User: What is the target, and where does this antibody Fv meet it?

Target: MLETHMSCVYGKRPNMSSVGARLREERRRLGLTQDQLALIAGVTRRAQTRYETDANSASSAYFSAIAEVGIDVLYVLTGRRAIPVQATLSEEELALLDNYRHSSREDQAAMRRMGLAMSKQTSEKKRNGTTGGA

Starting design: VH: EVQLVQSGAEVKKPGSSVKVSCKASGGTSSSYYASWVRQAPGQGLEWMGVINLTQGLTNYAQKFQGRVTITADESTSTAYMELSSLRSEDTAVYYCARDFGRPSIKELAYWGQGTLVTVSS VL: NFMLTQPHSVSESPGKTVTISCTRSSGSITSSKVQWYQQRPGSAPTTVIYENSKRPSGVPDRFSGSIDSSSNSASLTISGLKTEDEADYYCQSFDISTVSAVFGGGTKLTVL

The two are predicted to dock like this:
């Protein structure tokens, strides 16, 4: 159960980039060069480059070493971060949720009906072959 | 038990270079790090840089970037530190330090006896 | 980049207890583990505490290390002081952002 009172709000998907791409992202977030992360992990610069391009798979020992310096290994491996639900939402999504929560039960029901109707319209466009443009 | 033996004391002129060696015995085949740390007379410990002995990657303190070169010969379990463009303020005891048992870049578990380098005109 | 600050000197009588502090200037002391080194005059440093509070084999249990998050500091405590404990003591941590070891300025312990 993701939450006790989940409404018809659309959730975000995990980051669908590759393991190597997310590893590079995390290294750059920490301000580390490939040489520096390789040095920390006890691998060659070439091995580090190949992990970041998905040319090779890294060992559990590698991931243990880089976790100690703040690489989010869960995110690297899965594309998901352990973050509060509020932090996964855009400003627009947060505002919508806040408006919903401060509305009457009658208005909340209307918002849920409107959201469902609009989502069905998007689904119908996908069935008619309007992919990639959605 | 790891034992670290460094090369002997040296007297150098300003503008020259020095290369200090550090030979280890009793290590395993795991990846290992060697760090270099110096201590000027009456002063504290100053980290200079680190090498991974099997992979050869290095990192240097910014103060020494461009003047220090750390190398290794894995076959003899020996690390080297070369400091160029020597000045009188480079007079110090130079230590090597290594991890042991579990490789860790963060810990300086074992220390060599130190090598005094004196820079005078 | 951060600095580790130690008192310049401490002194105490044999049999007593001293505590040497090591305060981190920016970022959390808990971001990396802290080591402590003892350096007797004319000798190389030796490890007395690693990973905040662990003792290497051969180091007496009267040496202890601790972390205080509220003061952003580490401490080395030596109980039952002996004259042989007279030495310089250095704390050391690791700066992840620069991939480098950081030493405190050192503390001279005098046992009177």
């Amino acid at each position: 159960m993701l939450e006790t009172h989940m409404s018809c709000v659309y959730g975000k998907r995990p980051n669908m980039s590759s393991v190597g791409a997310r590893l590079r992202e995390e290294r750059r977030r920490l301000g580390l060069t490939q040489d520096q992360l390789a040095l920390i992990a006890g691998v060659t610069r070439r091995a580090q480059t190949r992990y970041e391009t998905d040319a090779n798979s890294a060992s559990s020992a590698y991931f243990s070493a880089i976790a100690e310096v703040g690489i989010d290994v869960l995110y690297v491996l899965t594309g998901r971060r352990a973050i509060p639900v509020q932090a996964t939402l855009s400003e627009e999504e947060l505002a919508l949720l806040d408006n919903y929560r401060h509305s009457s039960r009658e208005d909340q029901a209307a918002m849920r009906r409107m959201g469902l109707a609009m989502s069905k319209q998007t689904s119908e466009k996908k069935r008619n072959g309007t992919t990639g443009g959605a | 038990e790891v034992q670290l033996v460094q090369s002997g004391a040296e007297v150098k002129k300003p503008g020259s270079s020095v290369k200090v060696s550090c030979k280890a015995s009793g290590g395993t085949s795991s990846s290992y790090y060697a760090s270099w740390v110096r201590q000027a007379p009456g002063q504290g410990l100053e980290w200079m840089g680190v090498i991974n002995l099997t992979q050869g990657l290095t990192n240097y303190a910014q103060k020494f970037q461009g003047r220090v070169t750390i190398t290794a010969d894995e076959s003899t379990s020996t690390a080297y530190m070369e400091l160029s463009s020597l000045r009188s303020e480079d007079t110090a005891v130079y230590y090597c330090a290594r991890d042991f048992g579990r490789p860790s870049i963060k810990e300086l578990a074992y220390w060599g006896q130190g090598t005094l380098v004196t820079v005078s005109s | 980049n951060f600095m580790l600050t130690q008192p310049h000197s401490v002194s105490e009588s044999p049999g007593k207890t001293v505590t040497i502090s090591c305060t981190r200037s920016s970022g959390s002391i808990t971001s990396s583990k802290v080591q402590w080194y003892q350096q007797r005059p004319g000798s190389a440093p030796t490890t007395v505490i690693y990973e905040n509070s662990k003792r290497p084999s051969g180091v007496p249990d009267r040496f202890s290390g601790s972390i205080d998050s509220s003061s952003n500091s580490a401490s080395l405590t030596i109980s039952g002081l002996k004259t042989e404990d007279e030495a310089d003591y250095y704390c050391q941590s690791f700066d992840i952002s620069t991939v480098s070891a950081v030493f405190g300025g050192g503390t001279k312990l005098t046992v009177l």

Model: The target is a helix-turn-helix domain-containing protein from Burkholderiaceae. The site centres on a helix and adjoining loop, around Q36 to T44, with E68 and V69 on another helix. Numbering is sequential along each chain. All structures and binding outcomes here are computed rather than measured.

User: If the heavy-chain L57→Y mutant were made, would it lose grip on the target?

Model: Yes, its predicted grip loosens sharply. Leucine rests against target A38 and L39, whereas the tyrosine mutant has no reliably modelled binding arrangement. The ring may be too bulky beside this helix.

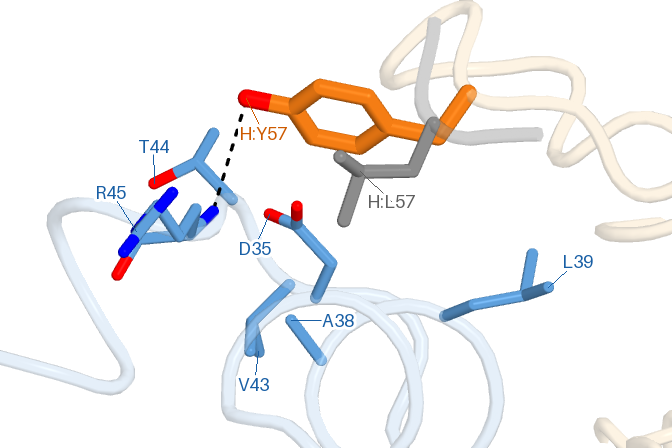
Heavy-chain L57→Y, old side chain gray and new orange, with target A38, L39 and nearby residues in blue. The close-ups each come from a single predicted structure, whose polar contacts are dashed; a bond that most other predictions lack is treated as absent in the text.

User: Does light-chain S32→Q weaken or strengthen the grip?

Model: It strengthens the predicted grip and becomes the running best. Serine makes no lasting contact, but the longer glutamine reaches the backbone of target E68 with a hydrogen bond. Heavy-chain K106 also gains a salt bridge to E68.

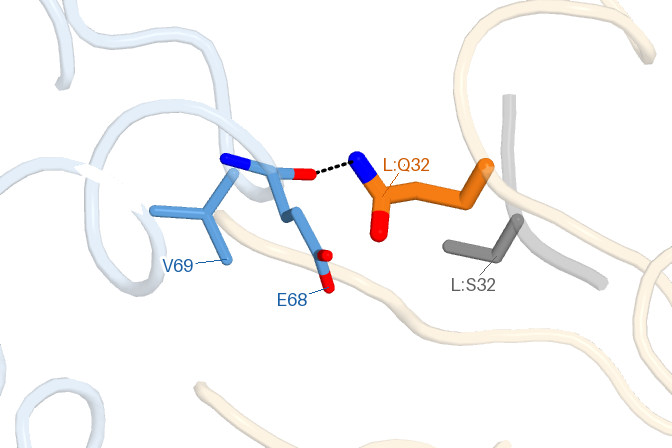
Light-chain S32→Q with target E68 and V69.

User: Can heavy-chain Q55→N be regarded as beneficial?

Model: No, it is predicted to be detrimental. Glutamine's packing against target V43 gives way to a hydrogen bond with that residue's backbone. Meanwhile, heavy-chain K106 loses its salt bridge to target E68, which may outweigh the new bond.

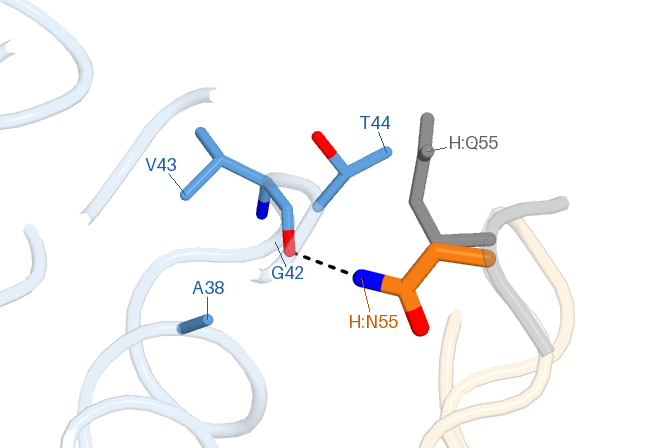
Heavy-chain Q55→N with target G42, V43 and T44.

User: How would you describe the impact of heavy-chain L57→F/R102→K with light-chain I96→Q?

Model: Strongly negative, by prediction. Beforehand, the leucine lies against target A38 and L39, the arginine pairs with E68, and the isoleucine meets L32 and V69. The mutant yields no trustworthy complex. Another ring at heavy-chain 57 is a plausible cause, but the changes cannot be separated.

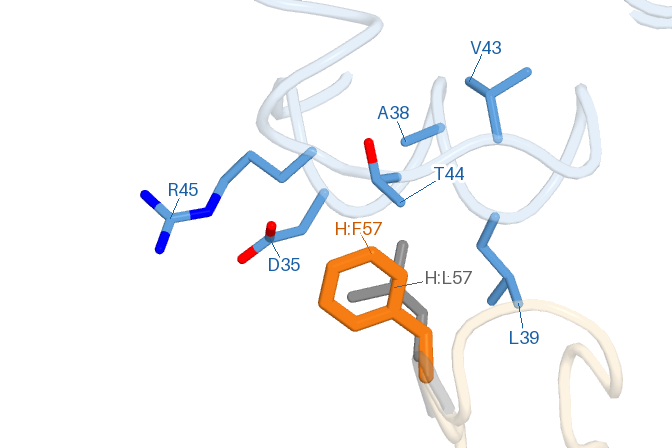
Heavy-chain L57→F with target D35, A38 and L39.

User: Would light-chain Q32→N be a step backward?

Model: Yes, predicted binding worsens. Asparagine keeps the amide but only grazes target E68, where glutamine bonds to the backbone. Being one carbon shorter probably leaves it out of reach.

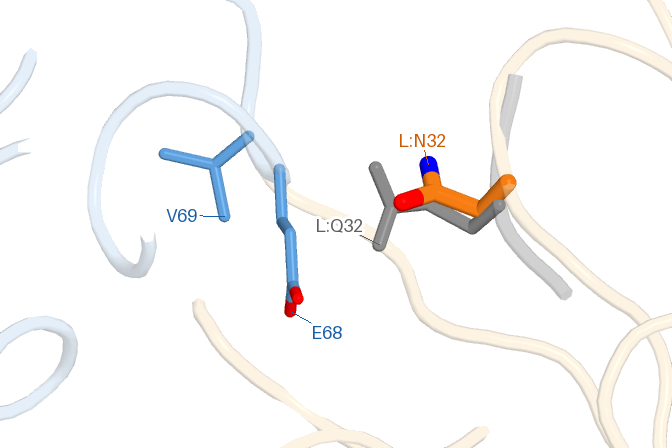
Light-chain Q32→N with target E68 and V69.

User: Is heavy-chain K106→D an upgrade over the running best?

Model: No, it is a predicted downgrade. Lysine holds target E68 through a backbone hydrogen bond and a salt bridge, while aspartate makes no consistent contact. A short, negative side chain is presumably a poor partner for glutamate.

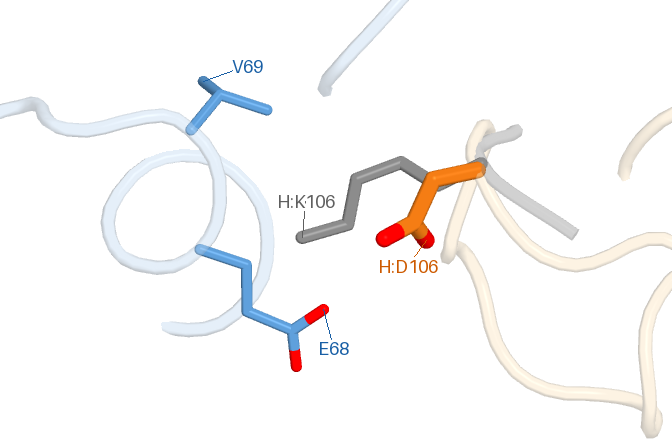
Heavy-chain K106→D with target E68 and V69.

User: Would the heavy-chain Y33→W mutant lose grip?

Model: Yes, its modelled grip loosens greatly. Tyrosine packs against target L39 and hydrogen-bonds to the backbone of L39, I40 and G42. Tryptophan keeps the L39 bond and leans on G42. Tyrosine's hydroxyl can both donate and accept hydrogen bonds, which likely suits this helix end better than tryptophan's donor-only ring nitrogen.

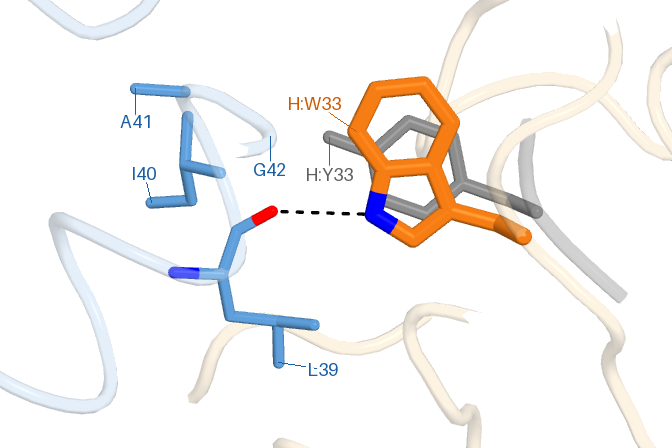
Heavy-chain Y33→W with target L39 through G42.

User: Does light-chain Q32→M weaken or strengthen the grip?

Model: Neither, the predicted grip is essentially unchanged, so glutamine stays. Methionine trades the backbone bond to target E68 for packing against V69, and heavy-chain K106 loses its own E68 backbone bond. The nonpolar contact may offset those losses.

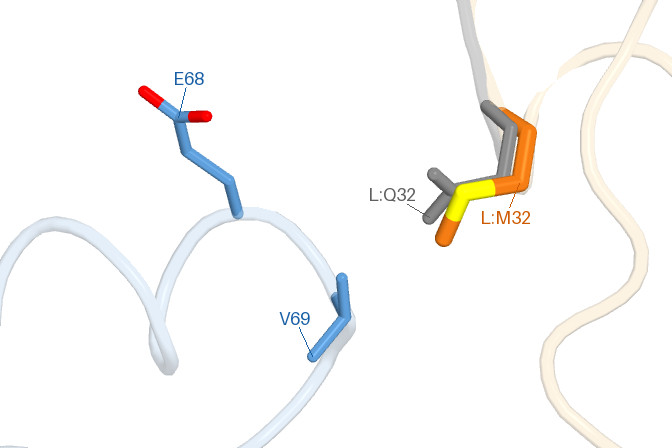
Light-chain Q32→M with target E68 and V69.

User: Can heavy-chain L57→A be considered beneficial?

Model: No, it is computed to be inconsequential, and leucine stays. Alanine gives up the packing against target A38 and L39, merely brushing L39. That packing apparently adds little, and the position seems to tolerate shrinking better than added bulk.

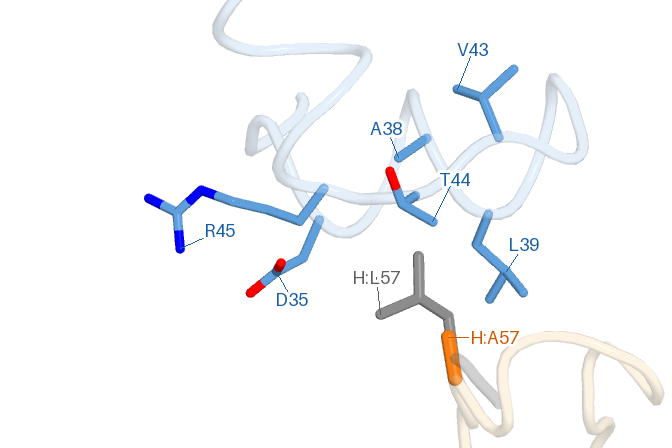
Heavy-chain L57→A with target D35, A38 and L39.

User: What is the impact of light-chain I96→L on binding?

Model: Negative, according to the prediction. Isoleucine touches target L32 and V69, while leucine keeps only V69. Target E68 also loses its salt bridge with heavy-chain K106 and its bond with light-chain Q32. Moving the side chain's branch point may unsettle this whole corner.

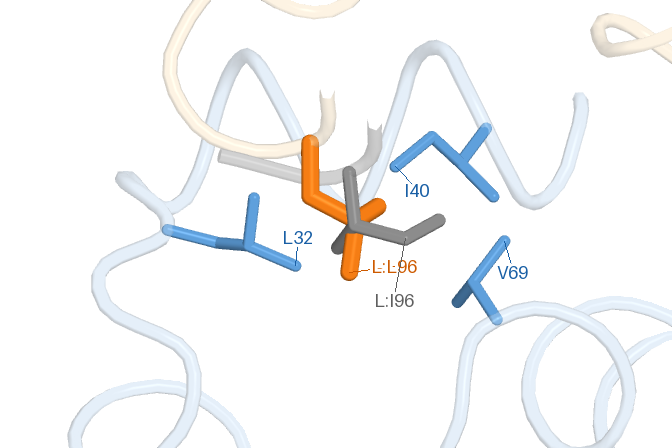
Light-chain I96→L with target L32, I40 and V69.

User: Would light-chain S97→L be a step backward?

Model: Yes, modelled binding worsens. Serine has no stable contact, and leucine only skims target L30 and Q36, while heavy-chain L57 gains packing against target T44. These contacts do not explain the decline.

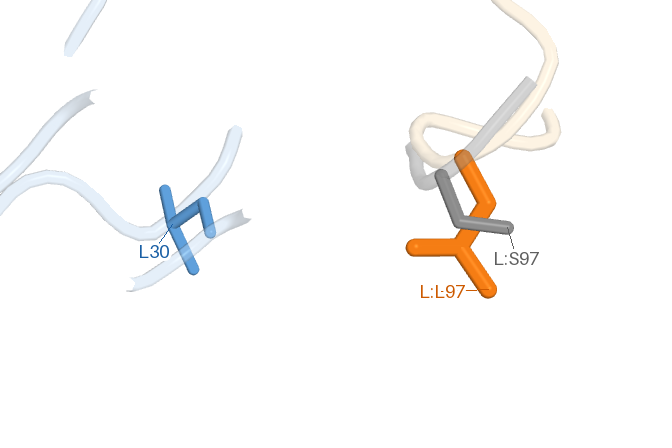
Light-chain S97→L with target L30.

User: Is light-chain I96→V an upgrade over the running best?

Model: Yes, it is a predicted upgrade and joins light-chain Q32 in the running best. Both side chains sit against target L32 and V69, so the contacts leave the gain unexplained. Valine keeps isoleucine's branching near the backbone and may simply fit more easily.

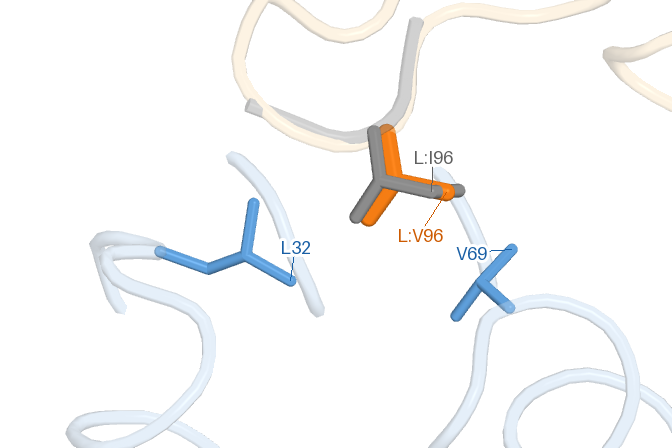
Light-chain I96→V with target L32 and V69.

User: If the heavy-chain V50→Y/N52→L/K106→R mutant were made, would it lose grip?

Model: Yes, its grip is expected to loosen. Tyrosine loses valine's faint touch on target L39. Leucine packs against target G42, where asparagine only grazes L39 and G42. Arginine keeps lysine's packing and salt bridge with target E68 but drops the backbone bond, and heavy-chain Q55 loses its packing against target V43. No single change can be blamed.

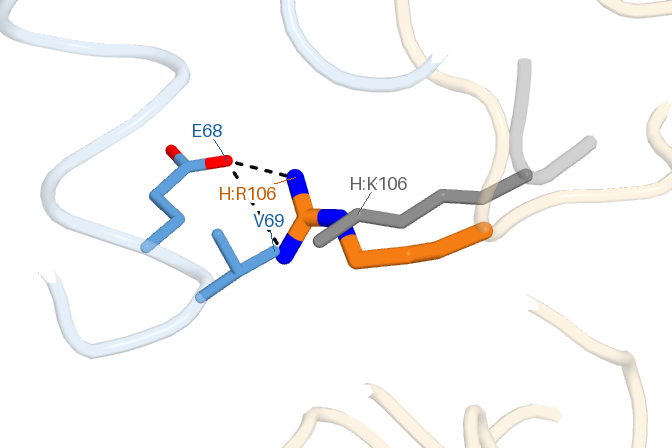
Heavy-chain K106→R with target E68 and V69.

User: Does heavy-chain Y32→K/L53→T/Q55→N weaken or strengthen the grip?

Model: It strengthens the predicted grip, and all three changes enter the running best. Lysine bonds to the backbone of target G42, where tyrosine has no lasting contact. Neither leucine nor threonine steadily touches the target. Asparagine keeps glutamine's packing against target T44 and swaps V43 packing for a backbone bond.

Bonding to the loop's backbone plausibly helps, but Q55→N alone fares worse in an earlier background, so the credit belongs to the combination.

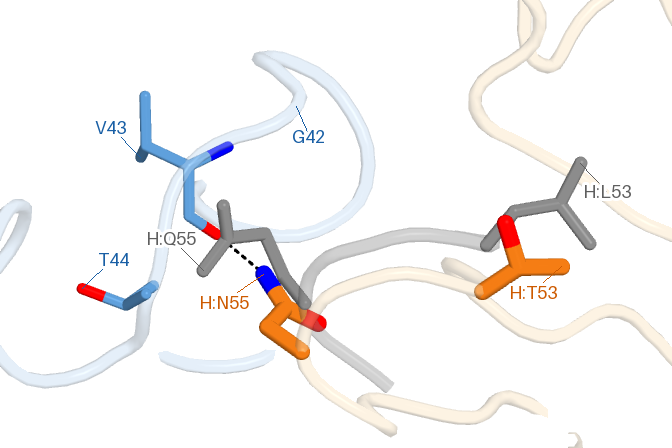
Heavy-chain L53→T/Q55→N with target G42, V43 and T44.

User: Can light-chain V96→T be regarded as beneficial?

Model: No, it is modelled as detrimental. Both residues contact target V69, but threonine replaces a methyl with a hydroxyl, probably a poorer match for that nonpolar partner. Heavy-chain K32 also loses its bond to target G42.

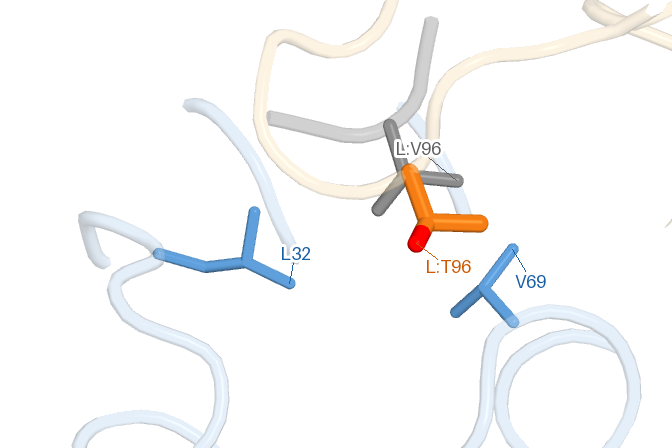
Light-chain V96→T with target L32 and V69.

User: How would you describe the impact of heavy-chain T54→V/P103→V with light-chain Q32→M?

Model: Negligible, by prediction, so the running best stands. Neither heavy-chain position holds the target before or after. Methionine again settles against target V69, while the E68 backbone bonds from light-chain 32 and heavy-chain K106 disappear, just as with that change alone.

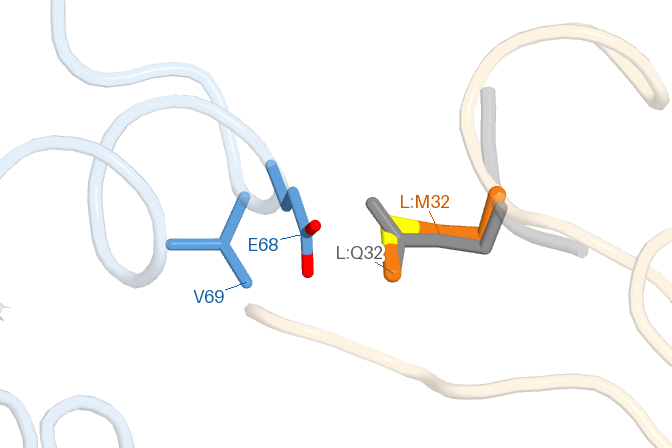
Light-chain Q32→M with target E68 and V69.

User: Would heavy-chain N59→G be a step backward?

Model: No, the prediction is more like standing still, and asparagine stays. It lightly touches target Q36 and L39, while glycine brushes only L39. Heavy-chain K32 loses its bond to target G42 without evident cost, suggesting that bond is dispensable.

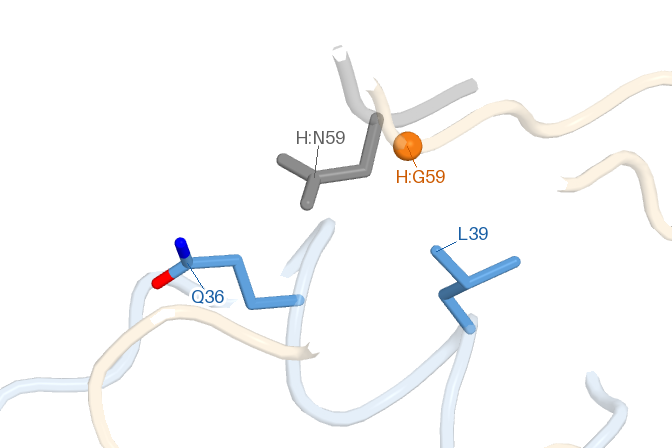
Heavy-chain N59→G with target Q36 and L39.

User: Which design is best overall?

Model: It carries heavy-chain Y32→K/L53→T/Q55→N and light-chain S32→Q/I96→V. Its predicted binding is far better than the starting design's, and its interface is modelled with confidence.

Best design: VH: EVQLVQSGAEVKKPGSSVKVSCKASGGTSSSKYASWVRQAPGQGLEWMGVINTTNGLTNYAQKFQGRVTITADESTSTAYMELSSLRSEDTAVYYCARDFGRPSIKELAYWGQGTLVTVSS VL: NFMLTQPHSVSESPGKTVTISCTRSSGSITSQKVQWYQQRPGSAPTTVIYENSKRPSGVPDRFSGSIDSSSNSASLTISGLKTEDEADYYCQSFDVSTVSAVFGGGTKLTVL

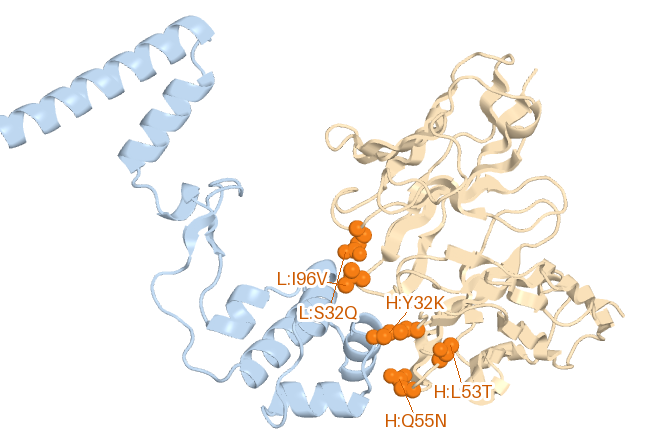
The whole final complex, target pale blue and binder pale orange, with side chains that differ from the start as orange spheres.

User: What does this target want from a binder?

Model: The predictions favor hydrogen bonds to its backbone, flanked by compact nonpolar contacts. Heavy-chain Y33 appears central, bonding to target L39, I40 and G42. Heavy-chain K32 and N55, favored as a set with T53, continue the bonding along target G42 and V43.

Near target E68, the predictions favor lysine at heavy-chain 106 and a long side chain at light-chain 32, either glutamine for the backbone or methionine for neighbouring V69. Light-chain 96 does best with small, nonpolar valine against target V69. Heavy-chain I105 covers target L39 and I40, and light-chain V99 meets target Q36 and I40, though neither is varied here. Heavy-chain 57 accepts leucine or alanine.

The predictions argue against aromatic bulk at heavy-chain 57, tryptophan at heavy-chain 33 and negative charge at heavy-chain 106. They also disfavor short polar residues at light-chain 32, leucine or threonine at light-chain 96, and leucine at light-chain 97.